Editing a nanobody against a UPF0175 family protein

The target was a UPF0175 family protein from Cyanophyceae, possibly a single domain of it: MMSQLKIDYPETLPDALQQMQEQFEQEAKMAMAVKLFEMKRISSGLAAQLAGINRITFLLNLHRYSTYGCYEVQ

The starting binder was a nanobody, numbered here sequentially along its chain: QVQLQESGGGLVQAGGSLRLSCAASGRTSSIKTVGWFRQAPGTEREFVAAISWKSGGTYYADSVKGRFTISIDKAKNTVYLQMNSLKPEDTAVYYCAALVPIGPGREEIYWGQGTQVTVSS

Backbone model:
């Protein structure tokens, strides 16, 4: 059983990040999942489910969302 | 199409050090990330550390921060896990895993066969 979270955001935001809308939304889900996991509020399994990806894939991508995540973009 | 081989495991006293190696072969230019996981009997496989093949960016589980260091030698297609200040709770089979993109929005994970690390008190 799945629930839905609706988030309103400025329609210009994906363009400001140089992303397609779907890419922006996936990155937002992943960022939320990573933060909750790092705060120890949810397990890695539940965080991966929230992000819509495999648990091992989630864990192997954590470095992209560290406190210094912008350094990984380069 | 990526093969991983771990080595360097063994028996060591608490407080000691070990260096694990994960040698990658095959289509290694496609590897995005390599990580280490470990599994003790009766537990789930636990994330230890990961490194980006391209950027060298790293991430560590809290339980190993400050004690373990992950690194990469791209010329040898080998990822290392330097484990210092080892504790009995670090006893496990250590596996390396490679994350490889195989198409748009598709990724595969390739696993090694594991290497045993035993830390005695």
């Amino acid at each position: 059983m799945m629930s839905q979270l609706k988030i309103d955001y400025p329609e210009t935001l994906p363009d400001a990040l140089q992303q397609m809308q779907e890419q922006f939304e996936q990155e937002a889900k992943m960022a939320m999942a990573v933060k909750l996991f790092e705060m120890k509020r949810i397990s890695s399994g539940l965080a991966a489910q929230l992000a819509g990806i495999n648990r091992i894939t989630f864990l192997l991508n954590l470095h992209r969302y560290s406190t210094y995540g912008c350094y990984e973009v380069q | 199409q990526v093969q991983l081989q771990e080595s360097g495991g063994g028996l060591v006293q608490a407080g000691g050090s070990l260096r694990l190696s994960c040698a990658a072969s095959g289509r290694t230019s496609s590897i995005k990330t390599v990580g280490w996981f470990r599994q003790a009997p009766g537990t789930e496989r636990e994330f230890v550390a990961a490194i980006s093949w391209k950027s060298g960016g790293t991430y560590y589980a809290d339980s190993v921060k400050g004690r373990f260091t992950i690194s990469i030698d791209k010329a040898k297609n080998t990822v290392y896990l330097q484990m210092n200040s080892l504790k009995p709770e670090d006893t496990a089979v250590y596996y390396c895993a490679a994350l490889v993109p195989i198409g748009p929005g598709r990724e595969e994970i390739y696993w090694g066969q594991g290497t045993q690390v035993t830390v005695s008190s």

All structures and changes in binding described here were predicted by computation, and none was checked by measurement.

In the first round, due to Y59D + I109M, the predicted interaction was severely undermined. The binder's Tyr59, in CDR2, had hydrogen-bonded to the target's Glu38 and lain against Glu38, Leu62 and His63, while Ile109 in CDR3 had rested on the target's Ile56. The variant could not be placed reliably. Aspartate would remove the ring and bring a negative charge near Glu38, a plausible cause, although the methionine may have contributed.

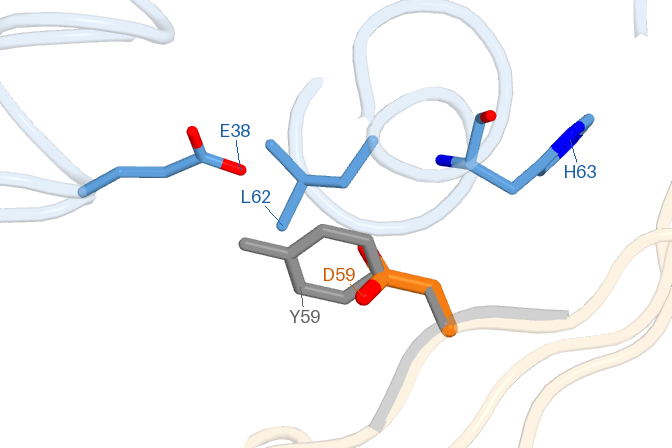
Y59D laid onto the earlier pose near the target's Glu38, Leu62 and His63, with the old side chain gray, the new one orange and target residues blue. The close-ups each come from a single predicted structure, whose polar contacts are dashed; a bond that most other predictions lack is treated as absent in the text.

The binder was next altered by T33Y + S52R, and its modelled grip was greatly loosened. Thr33 in CDR1 had packed against the target's Leu60, and Ser52 in CDR2 had grazed the target's His63. No dependable binding arrangement emerged. Both replacements were much larger and may have crowded this surface, but their effects could not be separated.

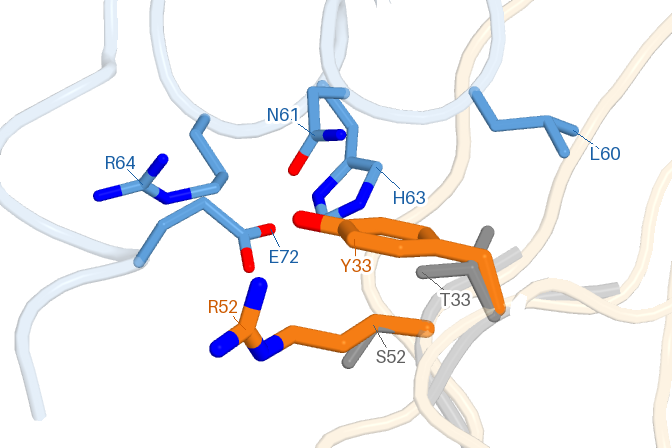
T33Y + S52R laid onto the earlier pose, near the target's Leu60, His63 and Arg64.

The I109V variant, set against the baseline, was predicted to be a roughly equivalent binder. Valine kept the CDR3 contact with the target's Ile56 and also met Leu60. A slightly smaller branched hydrophobic residue apparently served equally well, and the starting design remained the baseline.

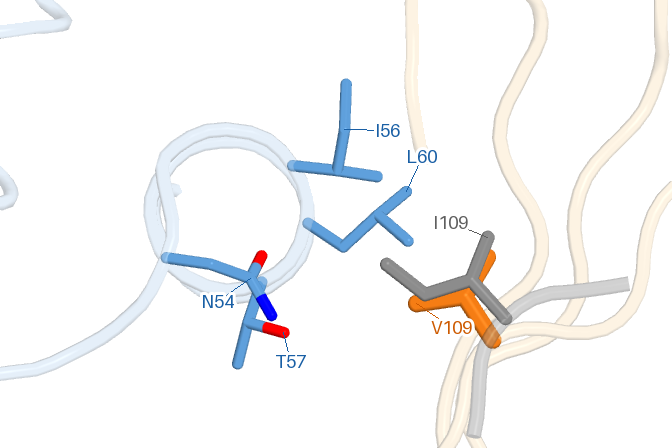
I109V beside the target's Ile56 and Leu60.

Upon A50E, the complex was predicted to form less readily. The binder's Ala50, in CDR2, had only brushed the target's Leu60, and the glutamate variant had no trustworthy pose. A long, charged side chain probably suited this hydrophobic neighborhood poorly, since burying a carboxylate without a partner is costly.

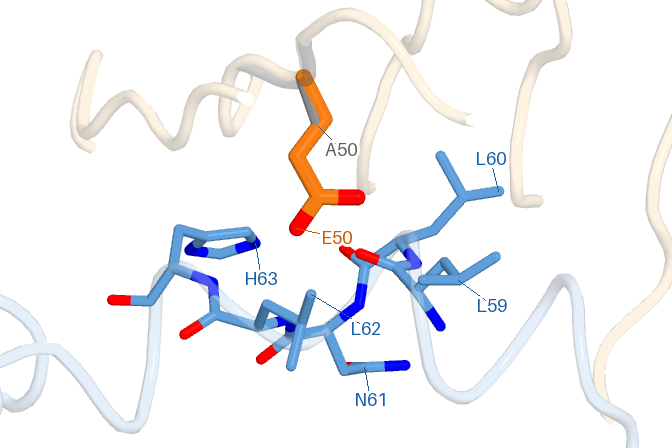
A50E laid onto the earlier pose, near the target's Leu59, Leu60 and Leu62.

With the binder carrying G35A, the complex was expected to be far less stable. Gly35 in CDR1 had made only marginal contact with the target's Leu60, yet adding a methyl group left the binding geometry uncertain. The contacts did not explain so large an effect, though glycine may have left necessary room.

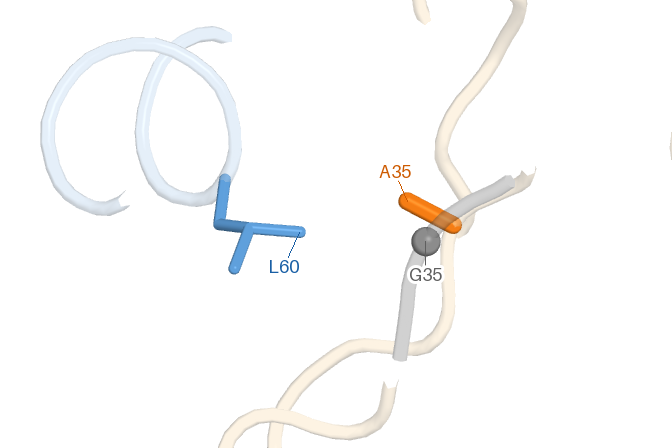
G35A near the target's Leu60.

Due to S52G, the modelled interaction was reinforced. Like the serine before it, the binder's Gly52 only skimmed the target's His63, but the binder's Thr33 gained a hydrogen bond to the backbone of the target's Leu60. Removing the side chain may have let the neighboring loops settle more snugly. This variant became the baseline.

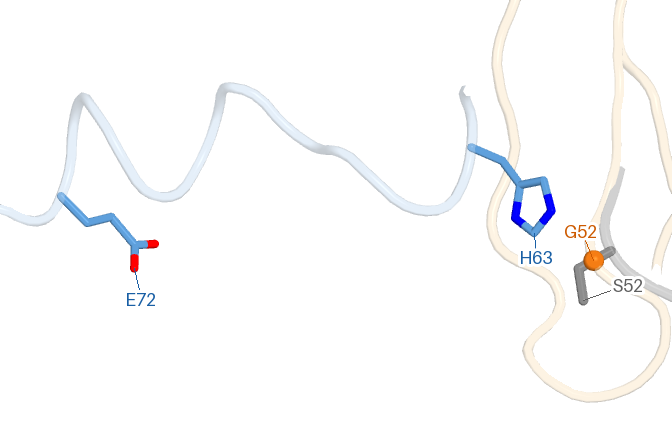
S52G with the target's His63 and Glu72.

The new baseline was altered by G52L, and its predicted grip was sharply loosened. Where glycine had lightly touched the target's His63, leucine gave no convincing pose. Together with the previous round, this suggested that the position favored having as little side chain as possible.

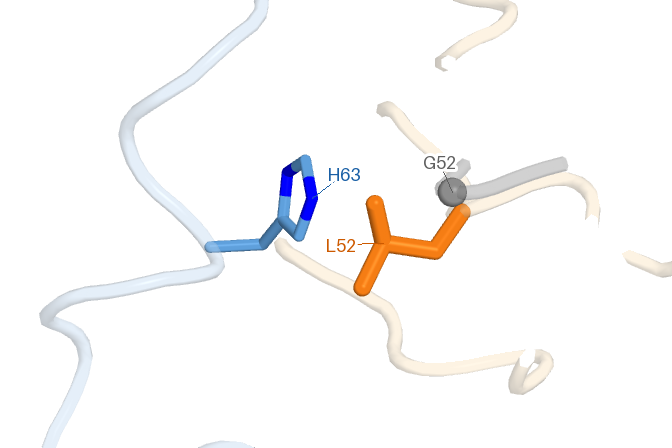
G52L near the target's His63.

The I109V variant, now made with Gly52 present, was computed to bind about as well as the baseline. Valine again touched the target's Ile56 and Leu60, where isoleucine had touched Ile56. The added contact brought no evident benefit in either background, and Ile109 stayed.

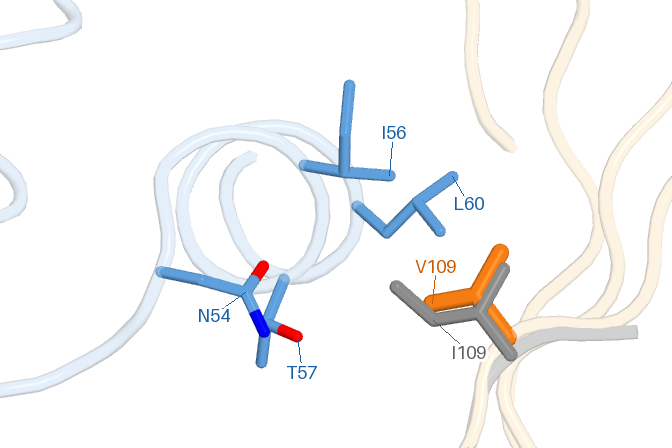
I109V among the target's Ile56, Thr57 and Leu60.

Upon A97V, the modelled complex formed about as readily as before. In CDR3, valine turned alanine's glancing contact with the target's Leu60 into proper packing. However, the binder's framework Arg45 lost its backbone hydrogen bond to the target's Arg55, and the binder's Tyr59 stopped packing against Glu38. Gain and losses may have cancelled, and the edit was not kept.

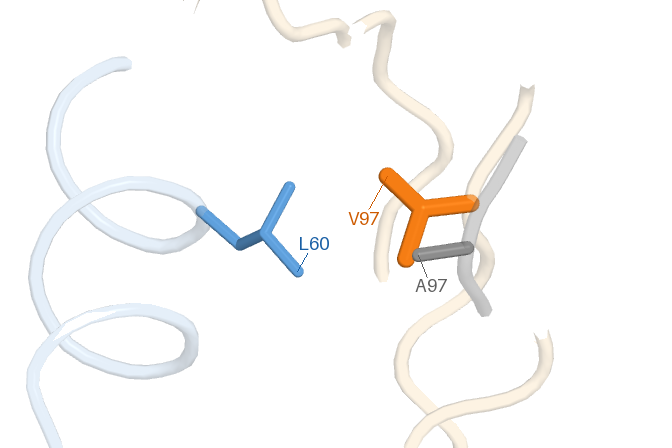
A97V next to the target's Leu60.

With T33W in the binder, the complex was expected to be much less stable. Thr33 had nestled against the target's Leu60 and hydrogen-bonded to both its backbone and His63. The tryptophan variant could not be positioned with confidence. Its bulky ring probably did not fit, echoing the earlier tyrosine, but this time no second edit shared the responsibility.

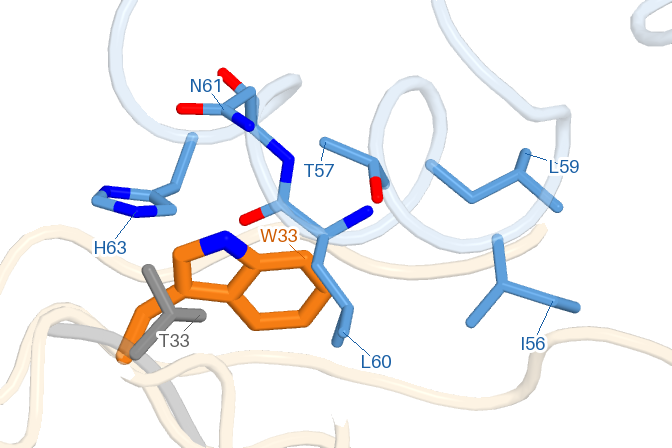
T33W laid onto the earlier pose, near the target's Leu60, Asn61 and His63.

Due to Y59R, the predicted interaction was undermined. Arginine kept the binder's packing against the target's Glu38, Leu62 and His63, replaced the hydrogen bond to Glu38 with a salt bridge, and added a hydrogen bond to the backbone of Tyr65. These contacts looked favorable and did not explain the decline. Perhaps a rigid ring fitted better than a flexible, charged chain that is costly to strip of water.

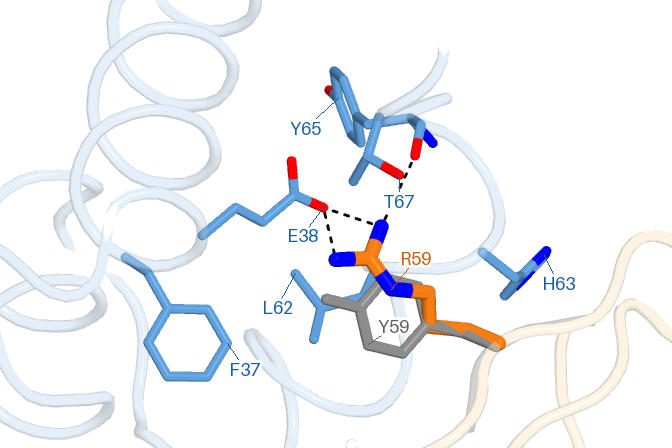
Y59R with the target's Glu38, Leu62, His63 and Tyr65.

The binder was then altered by T58R + Y59F, and its computed grip was loosened. In CDR2, Arg58 grazed the target's His63 and Ser66, where threonine had grazed His63. Phe59 still lay against the target's Leu62 and His63 and reached the target's Phe37, but lost the hydrogen bond and packing with Glu38. The binder's Arg45 also lost its backbone bond to Arg55. The missing tyrosine hydroxyl was a reasonable suspect, though neither edit was tested alone.

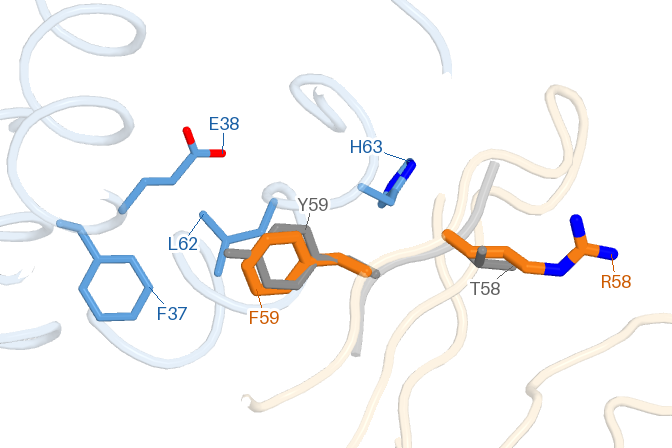
T58R + Y59F near the target's Phe37, Glu38, Leu62 and His63.

The T33V variant, compared with the baseline, was predicted to be an equivalent binder. Valine, similar in shape to threonine but lacking its hydroxyl, gave up the hydrogen bonds to the target's Leu60 backbone and His63 and packed against both residues. The binder's Leu99 also lost its packing on Leu60. Small size therefore seemed to matter more at position 33 than hydrogen bonding. The baseline was unchanged.

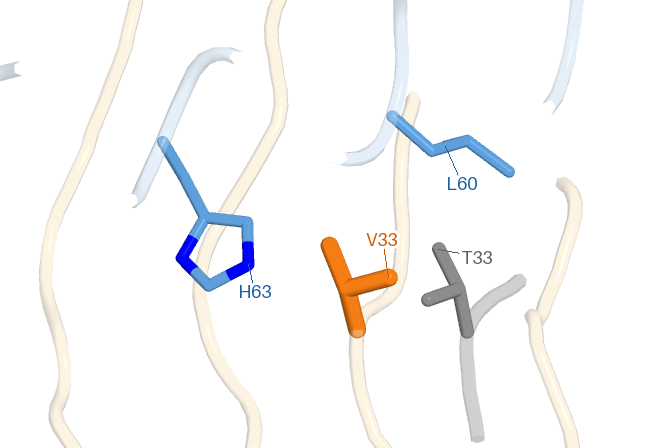
T33V beside the target's Leu60 and His63.

Upon G57S, the complex was predicted to form more readily. The binder's Gly57, in CDR2, had scarcely reached the target's His63, whereas serine hydrogen-bonded to it. A short polar side chain probably supplied a partner for the histidine without crowding it. This edit joined S52G in the baseline.

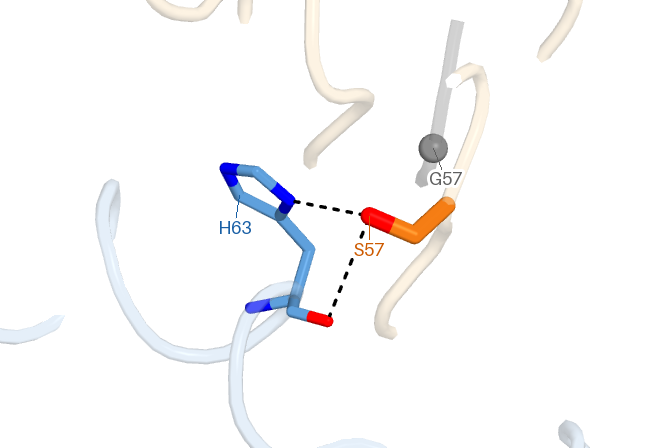
G57S beside the target's His63.

With the binder carrying T58Y, the complex was expected to be about as stable as before. Threonine had brushed the target's His63 and Ser66, while tyrosine lay against the target's Tyr68 and Gly69. Reaching this neighboring stretch seemed to add little, and Thr58 was retained.

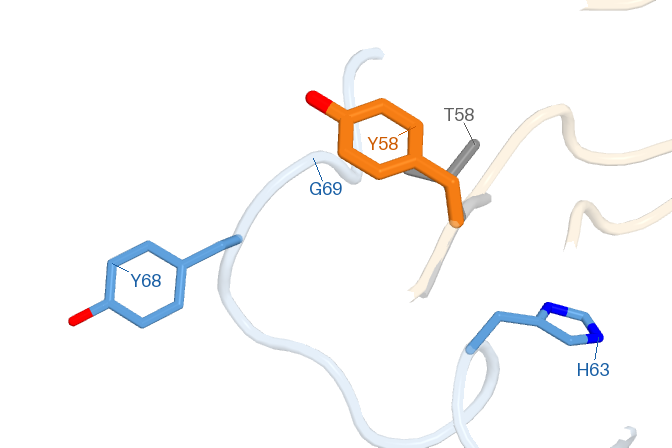
T58Y with the target's His63, Tyr68 and Gly69.

Due to T33S + P101R, the modelled interaction was reinforced. Ser33 kept the hydrogen bond to the target's Leu60 backbone but gave up threonine's packing on Leu60 and His63 and its bond to His63. The binder's framework Phe47 gained packing on the target's Leu62, while the binder's Ala50 lost its packing on Leu60. Position 101, in CDR3, had no consistent target contact as proline or arginine. A smaller residue at 33 may have eased the fit, or the CDR3 edit may have acted indirectly, so neither could take the credit alone. Both were carried forward.

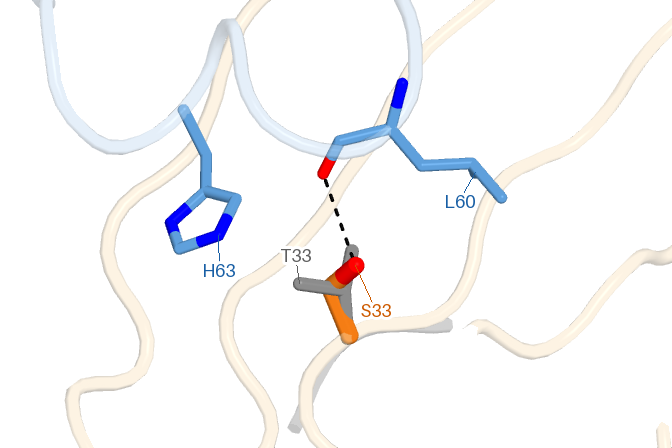
T33S near the target's Leu60 and His63.

The binder was altered by G52S, restoring the original residue, and its predicted grip was loosened. In this baseline, Gly52 made a backbone hydrogen bond to the target's His63. Serine merely rested against that histidine, and the binder's Ser57 lost its hydrogen bonds to the His63 side chain and backbone. Even a small side chain appeared to disturb this arrangement, so glycine stayed.

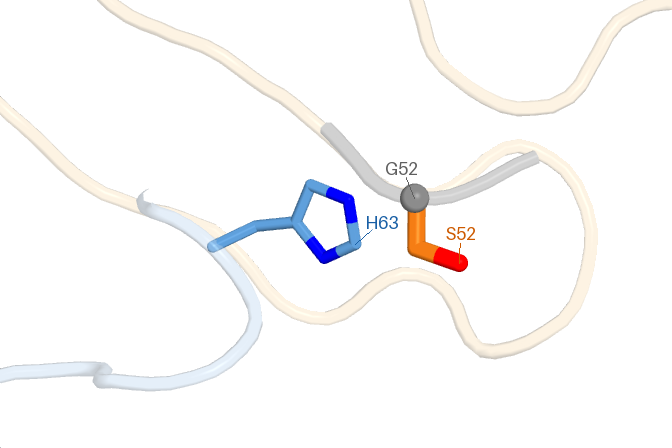
G52S next to the target's His63.

The G52L variant, set against the same baseline, was predicted to be a far weaker binder. Leucine packed against the target's Arg64 instead of making glycine's backbone bond to His63. The binder's Ser57 again lost its bonds to His63, the binder's Phe47 left the target's Leu62, and the binder's Lys32 came close to the likewise positive Arg64. The extra bulk probably shifted the binder out of position, and the edit was discarded.

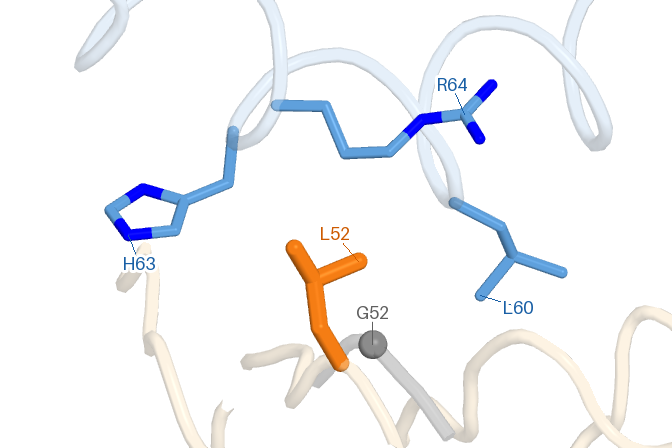
G52L among the target's Leu60, His63 and Arg64.

The best design overall carried T33S + S52G + G57S + P101R. It was predicted to bind far better than the starting nanobody, with moderate confidence in the modelled interface. Its sequence was: QVQLQESGGGLVQAGGSLRLSCAASGRTSSIKSVGWFRQAPGTEREFVAAIGWKSGSTYYADSVKGRFTISIDKAKNTVYLQMNSLKPEDTAVYYCAALVRIGPGREEIYWGQGTQVTVSS

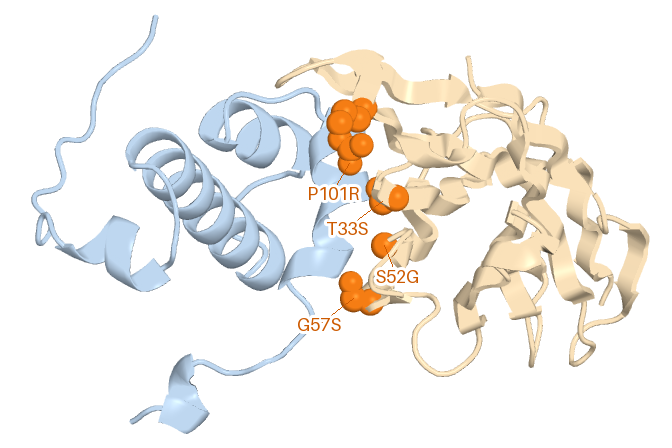
The whole final complex, with the target pale blue, the binder pale orange and the side chains that differ from the start shown as orange spheres.

Against this target, the predictions favored a hydrophobic face covering its helical residues Ile56, Leu59, Leu60 and Leu62. The binder's framework residues Phe37, Phe47 and Trp111 supplied that face together with Leu99 and Ile109 of CDR3, and valine served equally well at 109. Beside it, the binder's Tyr59 combined ring packing on the target's Leu62 and His63 with a hydrogen bond to Glu38, and every variant that replaced it fared worse. The binder's Asp62 formed a salt bridge with the target's Lys40.

Around the target's Leu60 and His63, the predictions favored small binder residues: glycine at 52 for a close backbone approach, serine at 57 to hydrogen-bond with His63, and a compact residue at 33, where serine was kept alongside Arg101. They disfavored large aromatic rings at 33, the side chains tried at 52, alanine in place of Gly35 and glutamate at 50. Extra packing from positions 58, 97 and 109 brought no predicted gain, so preserving a close fit appeared to matter more than adding contacts.